A binder for this site on the Activator of Hsp90 ATPase homologue 1/2-like C-terminal domain-containing protein must recognize a surface that is largely polar and partly made of loops. Acidic side chains, an arginine and several small polar residues lie among a few nonpolar groups. Covering polar groups strips them of water, a cost that the new contacts have to repay.

Target sequence: MKKLSYTQEISASPERVYDLMLGLSDKRTYEQWCATFNPTSTWEGGWNTGDKILFIGISEDGSKGGMVARIAENDPGKYVSIEHCGIMENGVEITEGEKVDSWKGAHENYRFEATANGTRVTAEVDTVDEYASYFDETWPKALDELKKICE

Starting minibinder, 93 residues: NRYDFSGKSEERIKKLIRAYLSVIYDTLSDIVERNDDGGRLNRVSMALDVVEDAVLYIDDEELKRAVLFYRLLKYALSSEGLREIGIEIIKRI

Backbone model:
């Protein structure tokens, strides 16, 4: 497991970037910037600390897939920590066993820091080596889309 | 092409296409209902890119025509001259 970090400067307040990144007021803003990863990306659940949340989309075989997660911390407009608890396969949540052991307990963290011109948003992502190149290519593009949405 | 479906069964590819078309329809319907077509059409375009590659791996003319139909609807909604026609078609399907 390795930790990768991606940063974007956005000309909007930390509160606005936080709201739009998570899609709290309107899920469509989350869905727009996450379309870079999967055009069918969405979430179901809650964003309060301790809440269960599902990050879901259509898998390669046309079935519902995704990640089962829990919100480890949510400090609005400042910091969000998402703990990956399992996967969804064919609409079924799997939180134990070999399919999930390599990813279980991985975190995806978002930090929102006020700057003179807006917000510095940082995404910290735990990953296995197989996905590192994909994330290096995709996360910057996704954060560019978030920037467009916010500005 | 960005998406490679080599080695996938035709049945799985068709299932994916149908699921994507459902998401595309829901998104287009939401755009029409909310009268909000800015960045929302980008998600539709990205989903269409996937299924346009996927149809190259199947032998199903009805699904191929459905994918083309939705590409044309997305294009109509992006066009000043065709937008109202696109809206009326979406409302009727």

All structures and binding effects described here are model predictions, and experiments might show something different. Each trial is compared with the baseline, the best design up to that point, and its mutations are carried forward only if they improve on it.

## Trial 1: Lys8 and Tyr20

With isoleucine in place of Lys8 and methionine in place of Tyr20, the binder scores far below the baseline. Lys8, in a loop, forms a salt bridge with target Glu60, while Tyr20, on helix 1, rests against target Pro39, Thr40 and Ile58. The variant docks differently, with Ile8 at target Ala35 and Pro39 and Met20 at Glu60. The original pair probably helps orient the binder, although this trial cannot separate their roles.

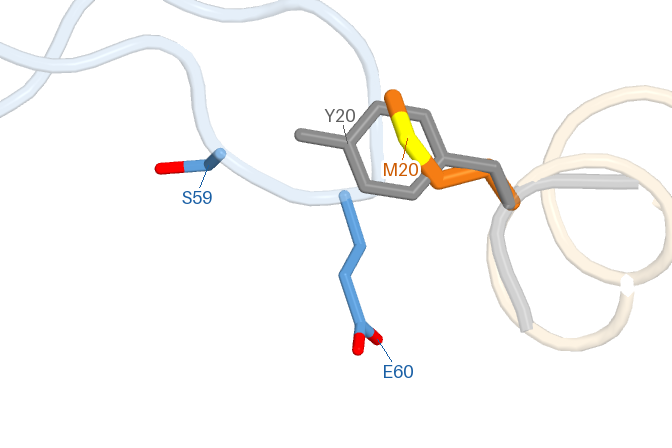
Methionine (orange) in place of Tyr20 (gray), with target Ser59 and Glu60 (blue) and the old binder laid onto the new pose. Only one of the repeated predictions is pictured each time, with dashes for its possible hydrogen bonds; the description keeps to bonds found in a majority of the models.

## Trial 2: Met46

Leucine in place of Met46, on helix 2, is predicted to be neutral. Methionine lies against target Ala35, Thr36 and Pro39, and the shorter leucine gives up Thr36. Either nonpolar side chain seems adequate for this patch, and the baseline keeps Met46.

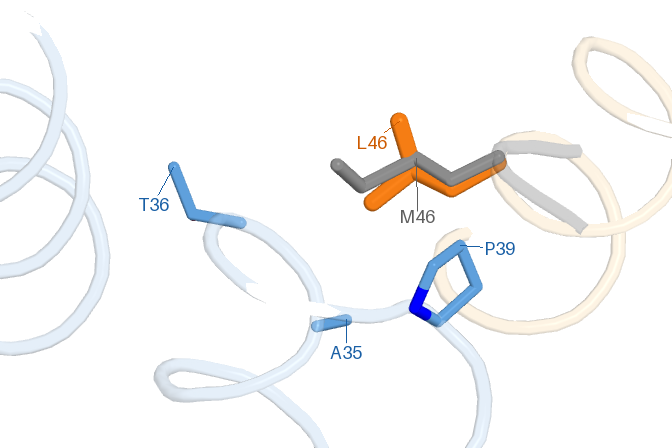
Leucine in place of Met46, with target Ala35, Thr36 and Pro39.

## Trial 3: Arg12 and Ala19

Tryptophan in place of Arg12, together with tyrosine in place of Ala19, is predicted to be strongly deleterious. In the baseline these helix 1 residues meet target Asp61 and Ile58, respectively. The variant cannot be placed reliably on the target. A ring may not fit where alanine's methyl group sits, but either mutation could be responsible.

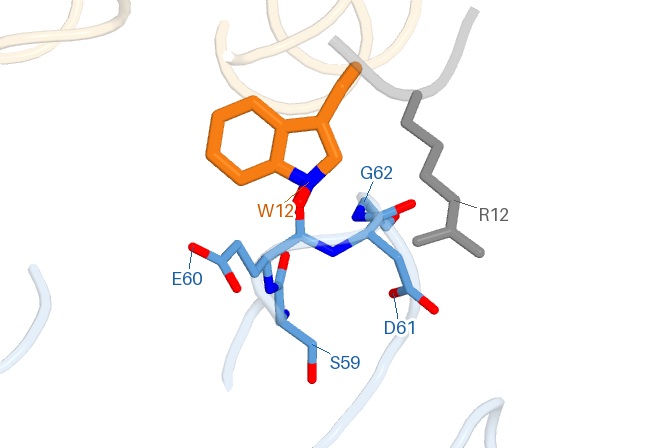
Tryptophan in place of Arg12, with target Ser59, Glu60, Asp61 and Gly62.

## Trial 4: Gly39 and Ala47

A variant with serine in place of Gly39 and lysine in place of Ala47 scores far below the baseline. The binder's loop residue Gly39 only grazes target Gln32, as Ala47 on helix 2 does target Pro39. No dependable docking emerges for the variant, so crowding at these small residues is only a possible explanation.

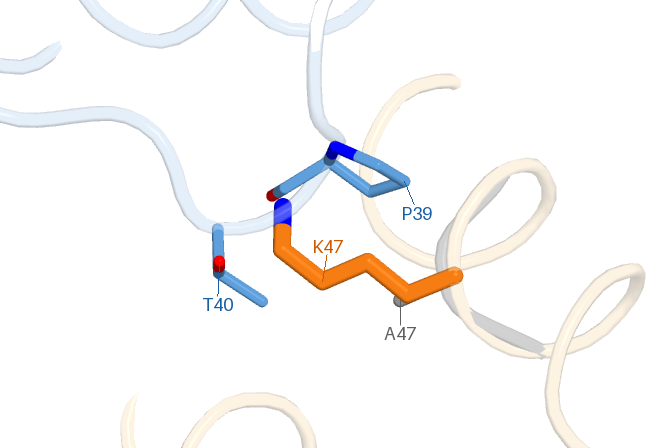
Lysine in place of Ala47, with target Pro39 and Thr40 and the variant laid onto the earlier design's pose.

## Trial 5: Leu16

Phenylalanine in place of Leu16, on helix 1, scores level with the baseline. Leucine contacts target Glu60, and the ring extends to Ile58, Ser59 and Gly62 as well. Among other shifts, binder Arg2 gains a hydrogen bond to target Tyr134, while binder Lys15 leaves target Ser63. The wider coverage brings no net advantage, and Leu16 stays.

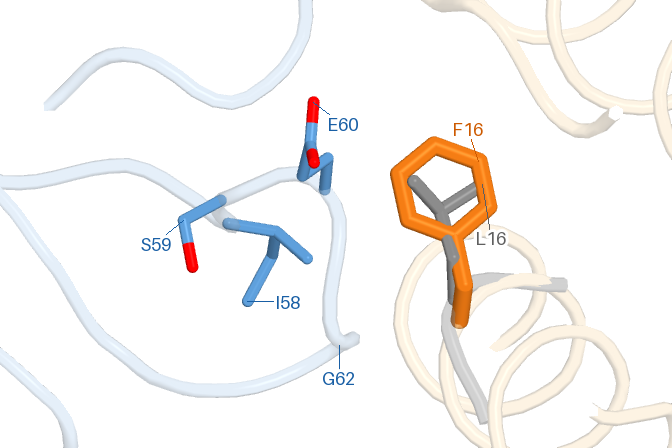
Phenylalanine in place of Leu16, with target Ile58, Ser59, Glu60 and Gly62.

## Trial 6: Asn35

Glycine in place of Asn35 is predicted to be beneficial and enters the baseline. Neither residue has a persistent partner on the target, so contacts do not explain the gain. Glycine permits unusual backbone angles and may ease the loop between helices 1 and 2.

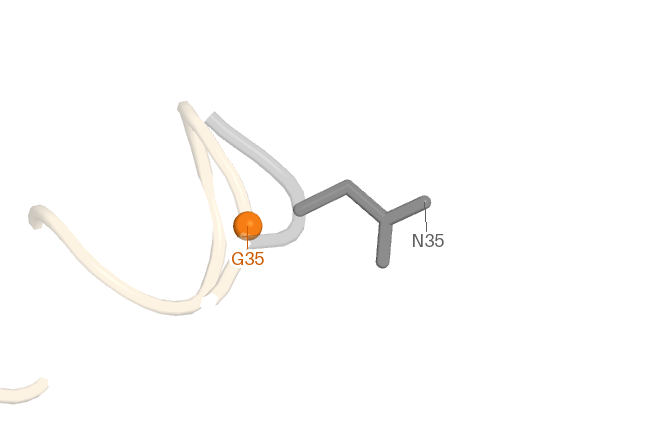
Glycine in place of Asn35, with no target residue near enough to be drawn.

## Trial 7: Leu16 and Ala47

Combining asparagine in place of Leu16 with valine in place of Ala47 is predicted to be highly deleterious. Leu16 lies against target Glu60 and, in this baseline, Ala47 against target Pro39. The variant has no trustworthy placement. Both new residues favor helices less than those they replace, which might contribute, but their effects cannot be told apart.

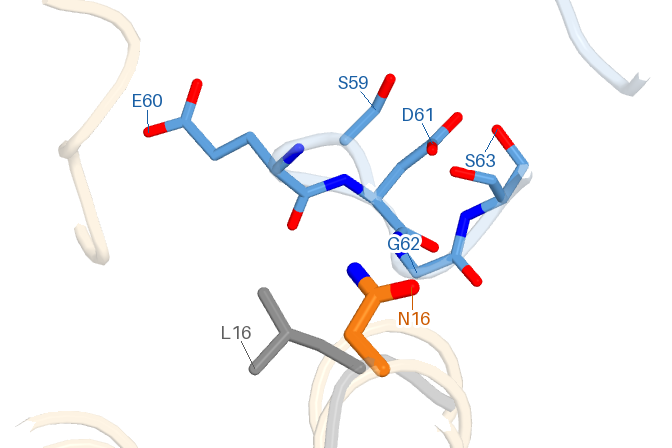
Asparagine in place of Leu16, with target Ser59 through Ser63 and the variant laid onto the earlier design's pose.

## Trial 8: Arg2

Leucine in place of Arg2 scores above the baseline and is carried forward. The arginine, in the binder's N-terminal loop, only brushes target Phe37 and Tyr134. Leucine settles against target Asn38, and binder Arg40 gains contact with target Gln32. A compact, uncharged side chain may be easier to bring against this surface than a strongly hydrated one.

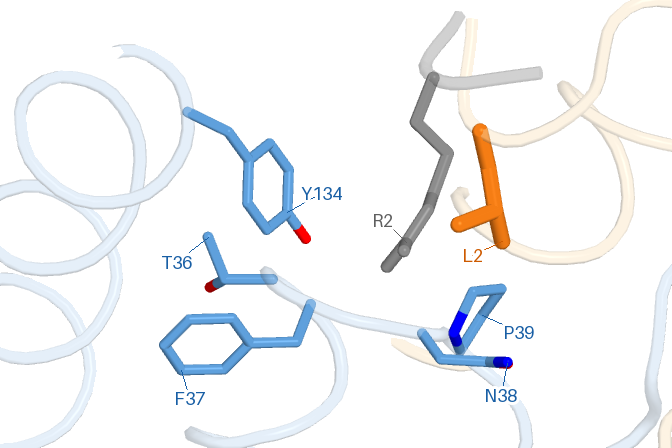
Leucine in place of Arg2, with target Thr36, Phe37, Asn38, Pro39 and Tyr134.

## Trial 9: Asp37

The prediction for proline in place of Asp37 is deleterious. From the loop between helices 1 and 2, aspartate hydrogen-bonds to target Gln32, whereas proline makes no lasting contact. The missing bond is a plausible cause, as is the restriction proline imposes on the backbone.

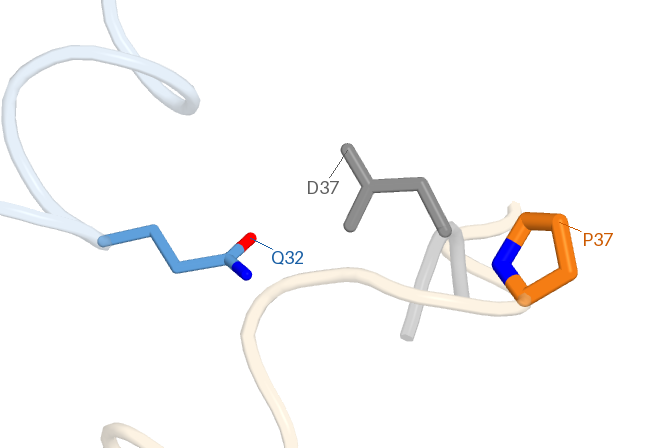
Proline in place of Asp37, with target Gln32.

## Trial 10: Arg40 and Met46

With glycine in place of Arg40 and leucine in place of Met46, the design scores far above the baseline, and both helix 2 mutations are kept. Arg40 forms a salt bridge with target Glu31 and contacts Gln32, but also presses its positive charge close to target Arg28. Glycine gives up all of these interactions. Leu46 reaches target Ala35 and Pro39, where Met46 in this baseline meets only Ala35. Elsewhere, binder Ala19 gains target Gly62, and binder Asp30 loses its salt bridge to Arg28.

Because Leu46 alone is neutral in trial 2, relief of charge repulsion is the likelier explanation. That trial uses an earlier baseline, however, so a joint effect remains possible.

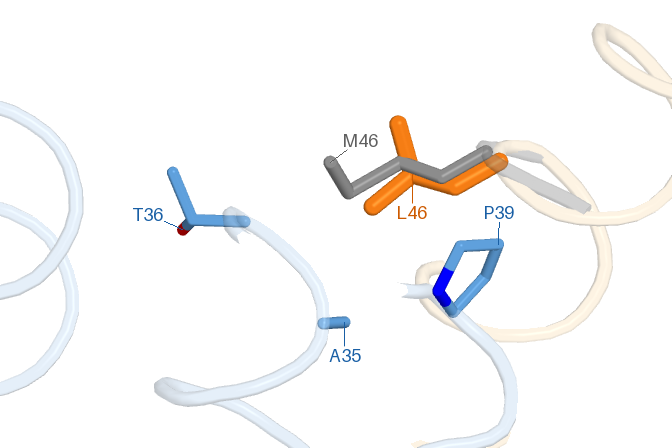
Leucine in place of Met46, with target Ala35, Thr36 and Pro39.

## Trial 11: Tyr20

On its own, methionine in place of Tyr20 is predicted to be strongly deleterious. It retains contact with target Thr40 and Ile58 but loses Pro39, as does binder Leu46. Gains elsewhere, including a hydrogen bond from binder Tyr3 to target Asn38, do not compensate. Aromatic rings pair well with proline, and a flexible chain appears to be a poor substitute.

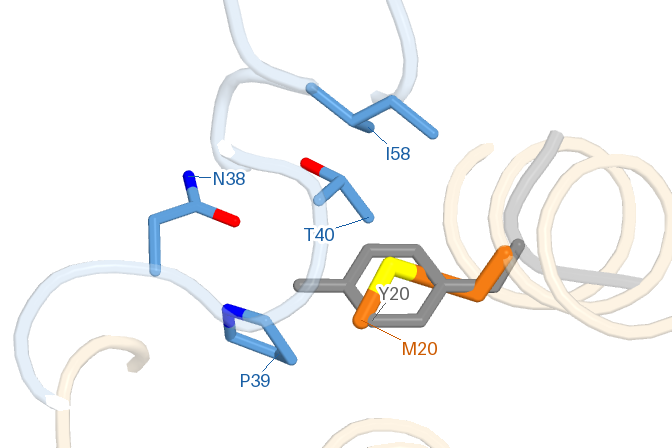
Methionine in place of Tyr20, with target Asn38, Pro39, Thr40 and Ile58.

## Trial 12: Arg34

Serine in place of Arg34, at the end of helix 1, scores below the baseline. The arginine lies against target Arg28 despite their like charges, and serine hardly reaches it. Here the contact made by a long side chain seems to outweigh the repulsion.

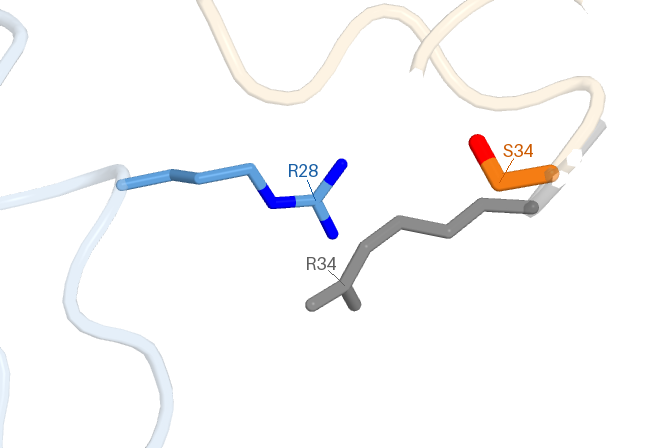
Serine in place of Arg34, with target Arg28.

## Trial 13: Tyr20

A large deleterious effect is predicted for glutamine in place of Tyr20. Tyrosine spans target Pro39, Thr40 and Ile58, whereas the glutamine variant finds no well-defined position on the target. Taken with the methionine result, this suggests a need for the broad ring that neither a polar nor a nonpolar flexible chain meets.

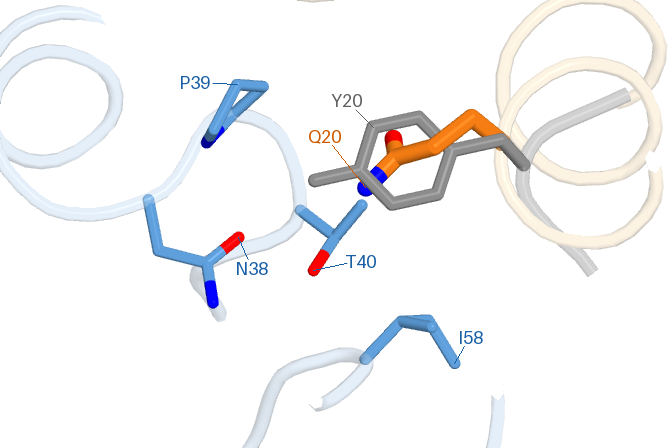
Glutamine in place of Tyr20, with target Asn38, Pro39, Thr40 and Ile58.

## Trial 14: Leu16

Arginine in place of Leu16 is predicted to be deleterious. It keeps the contact with target Glu60 and adds Gly62, but forms no salt bridge. Meanwhile binder Tyr3 loses its hydrogen bond to the backbone of target Ile58 and its contacts with Ser59 and Glu60. That disturbance may account for the decline.

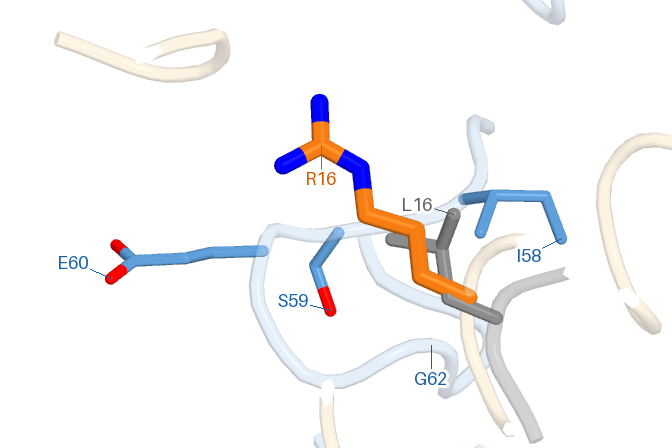
Arginine in place of Leu16, with target Ile58, Ser59, Glu60 and Gly62.

## Trial 15: Leu2 and Leu16

The binder with isoleucine in place of Leu2 and methionine in place of Leu16 scores below the baseline. On the target, Ile2 adds Phe37 to the existing Asn38 contact, and Met16 adds Gly62 to Glu60. Binder Arg12 also gains a salt bridge to target Asp61, and binder Val50 reaches target Pro39. These added contacts leave the decline unexplained, and neither mutation can be singled out.

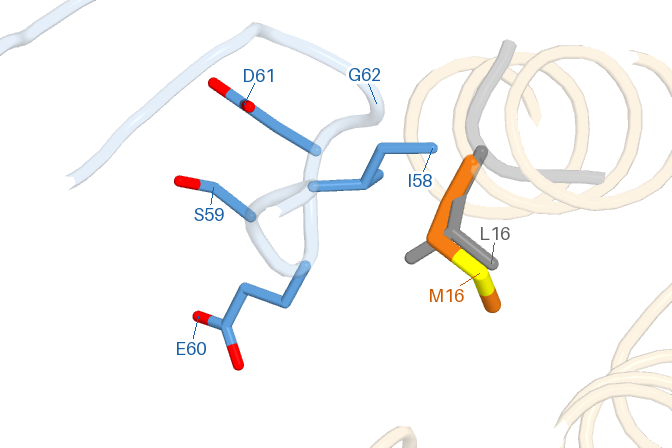
Methionine in place of Leu16, with target Ile58 through Gly62.

## Trial 16: Arg12 and Arg34

Tyrosine in place of both Arg12 and Arg34 is predicted to be neutral, so the arginines stay. Tyr12 rests on target Asp61, which Arg12 only skims, and Tyr34 preserves the contact with target Arg28 without a like charge. Binder Asp30 also meets Arg28, but binder Asp36 loses its salt bridge there and Ala19 parts from target Gly62. Gains and losses may cancel.

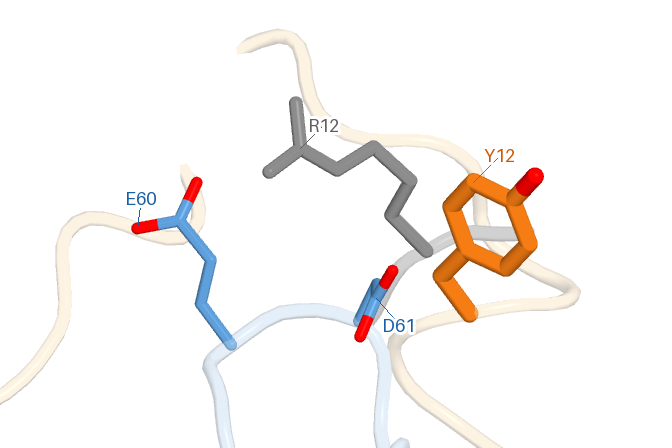
Tyrosine in place of Arg12, with target Glu60 and Asp61.

## Trial 17: Leu16

In the current background, phenylalanine in place of Leu16 scores about even with the baseline and is not adopted. The ring adds target Ser59 and Gly62 to the Glu60 contact, while binder Tyr3 loses Ser59 and binder Leu2 loses target Asn38. The larger side chain appears mainly to redistribute contact.

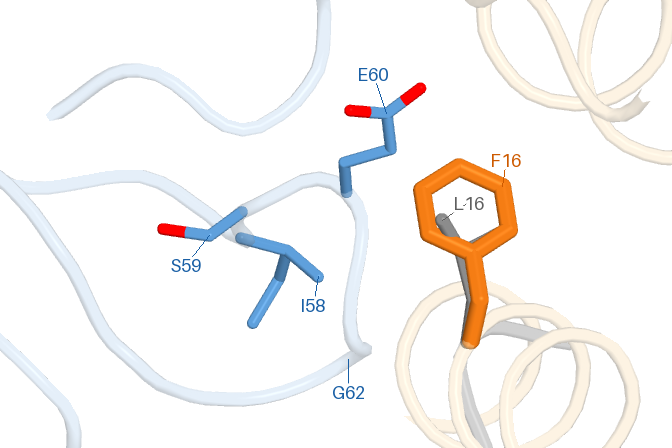
Phenylalanine in place of Leu16, with target Ile58, Ser59, Glu60 and Gly62.

## Trial 18: Gly39

Threonine in place of Gly39 is predicted to be deleterious. Where glycine scarcely reaches target Gln32, threonine hydrogen-bonds to it and also contacts target Ile149, although binder Ala19 loses target Gly62. The binder's loop may depend on glycine's small size or flexibility, which would also fit the serine-containing variant of trial 4.

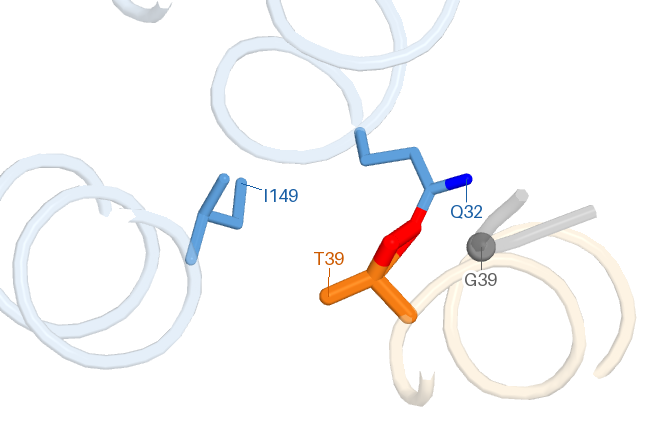
Threonine in place of Gly39, with target Gln32 and Ile149.

## The resulting design

The best design is that of trial 10, which scores far above the start. It carries leucine in place of Arg2, glycine in place of Asn35, glycine in place of Arg40 and leucine in place of Met46, and its interface is predicted with confidence.

Final sequence: NLYDFSGKSEERIKKLIRAYLSVIYDTLSDIVERGDDGGGLNRVSLALDVVEDAVLYIDDEELKRAVLFYRLLKYALSSEGLREIGIEIIKRI

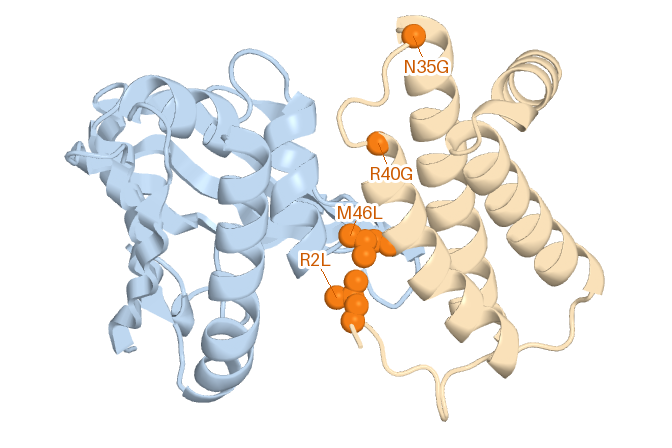
The whole final complex, with the target in pale blue, the binder in pale orange and the side chains that differ from the start as orange spheres.

## What the target asks of a binder

The predictions favor an aromatic residue at binder position 20, where tyrosine covers target Pro39, Thr40 and Ile58. Around it, the small to medium nonpolar side chains of Ala19, Val23, Leu46 and Ala47 extend the patch to target Ala35 and Gly62. Leucine is preferred to arginine at position 2, beside target Asn38, and either leucine or phenylalanine suits position 16, against target Glu60.

Polar interactions border this patch in the modelled complex. Binder Arg43 pairs with target Glu31 and hydrogen-bonds to the backbone of target Pro39, Thr40 and Ser41, while binder Tyr3 bonds to the backbone of target Ile58. Binder Lys8 and Asp36 form salt bridges with target Glu60 and Arg28, respectively. None of these binder residues is mutated alone, so their importance is inferred from the structure.

Near target Arg28, the predictions favor glycine over arginine at binder position 40, at least alongside Leu46, but a large side chain at position 34. In the intervening loop they favor glycine at 35 and 39, and aspartate over proline at 37. They argue against flexible replacements for Tyr20, arginine at 16 and, on the evidence of paired mutations only, larger residues at 19 and 47. Extra contacts alone are a poor guide to predicted binding here, since several variants gain them and score no higher.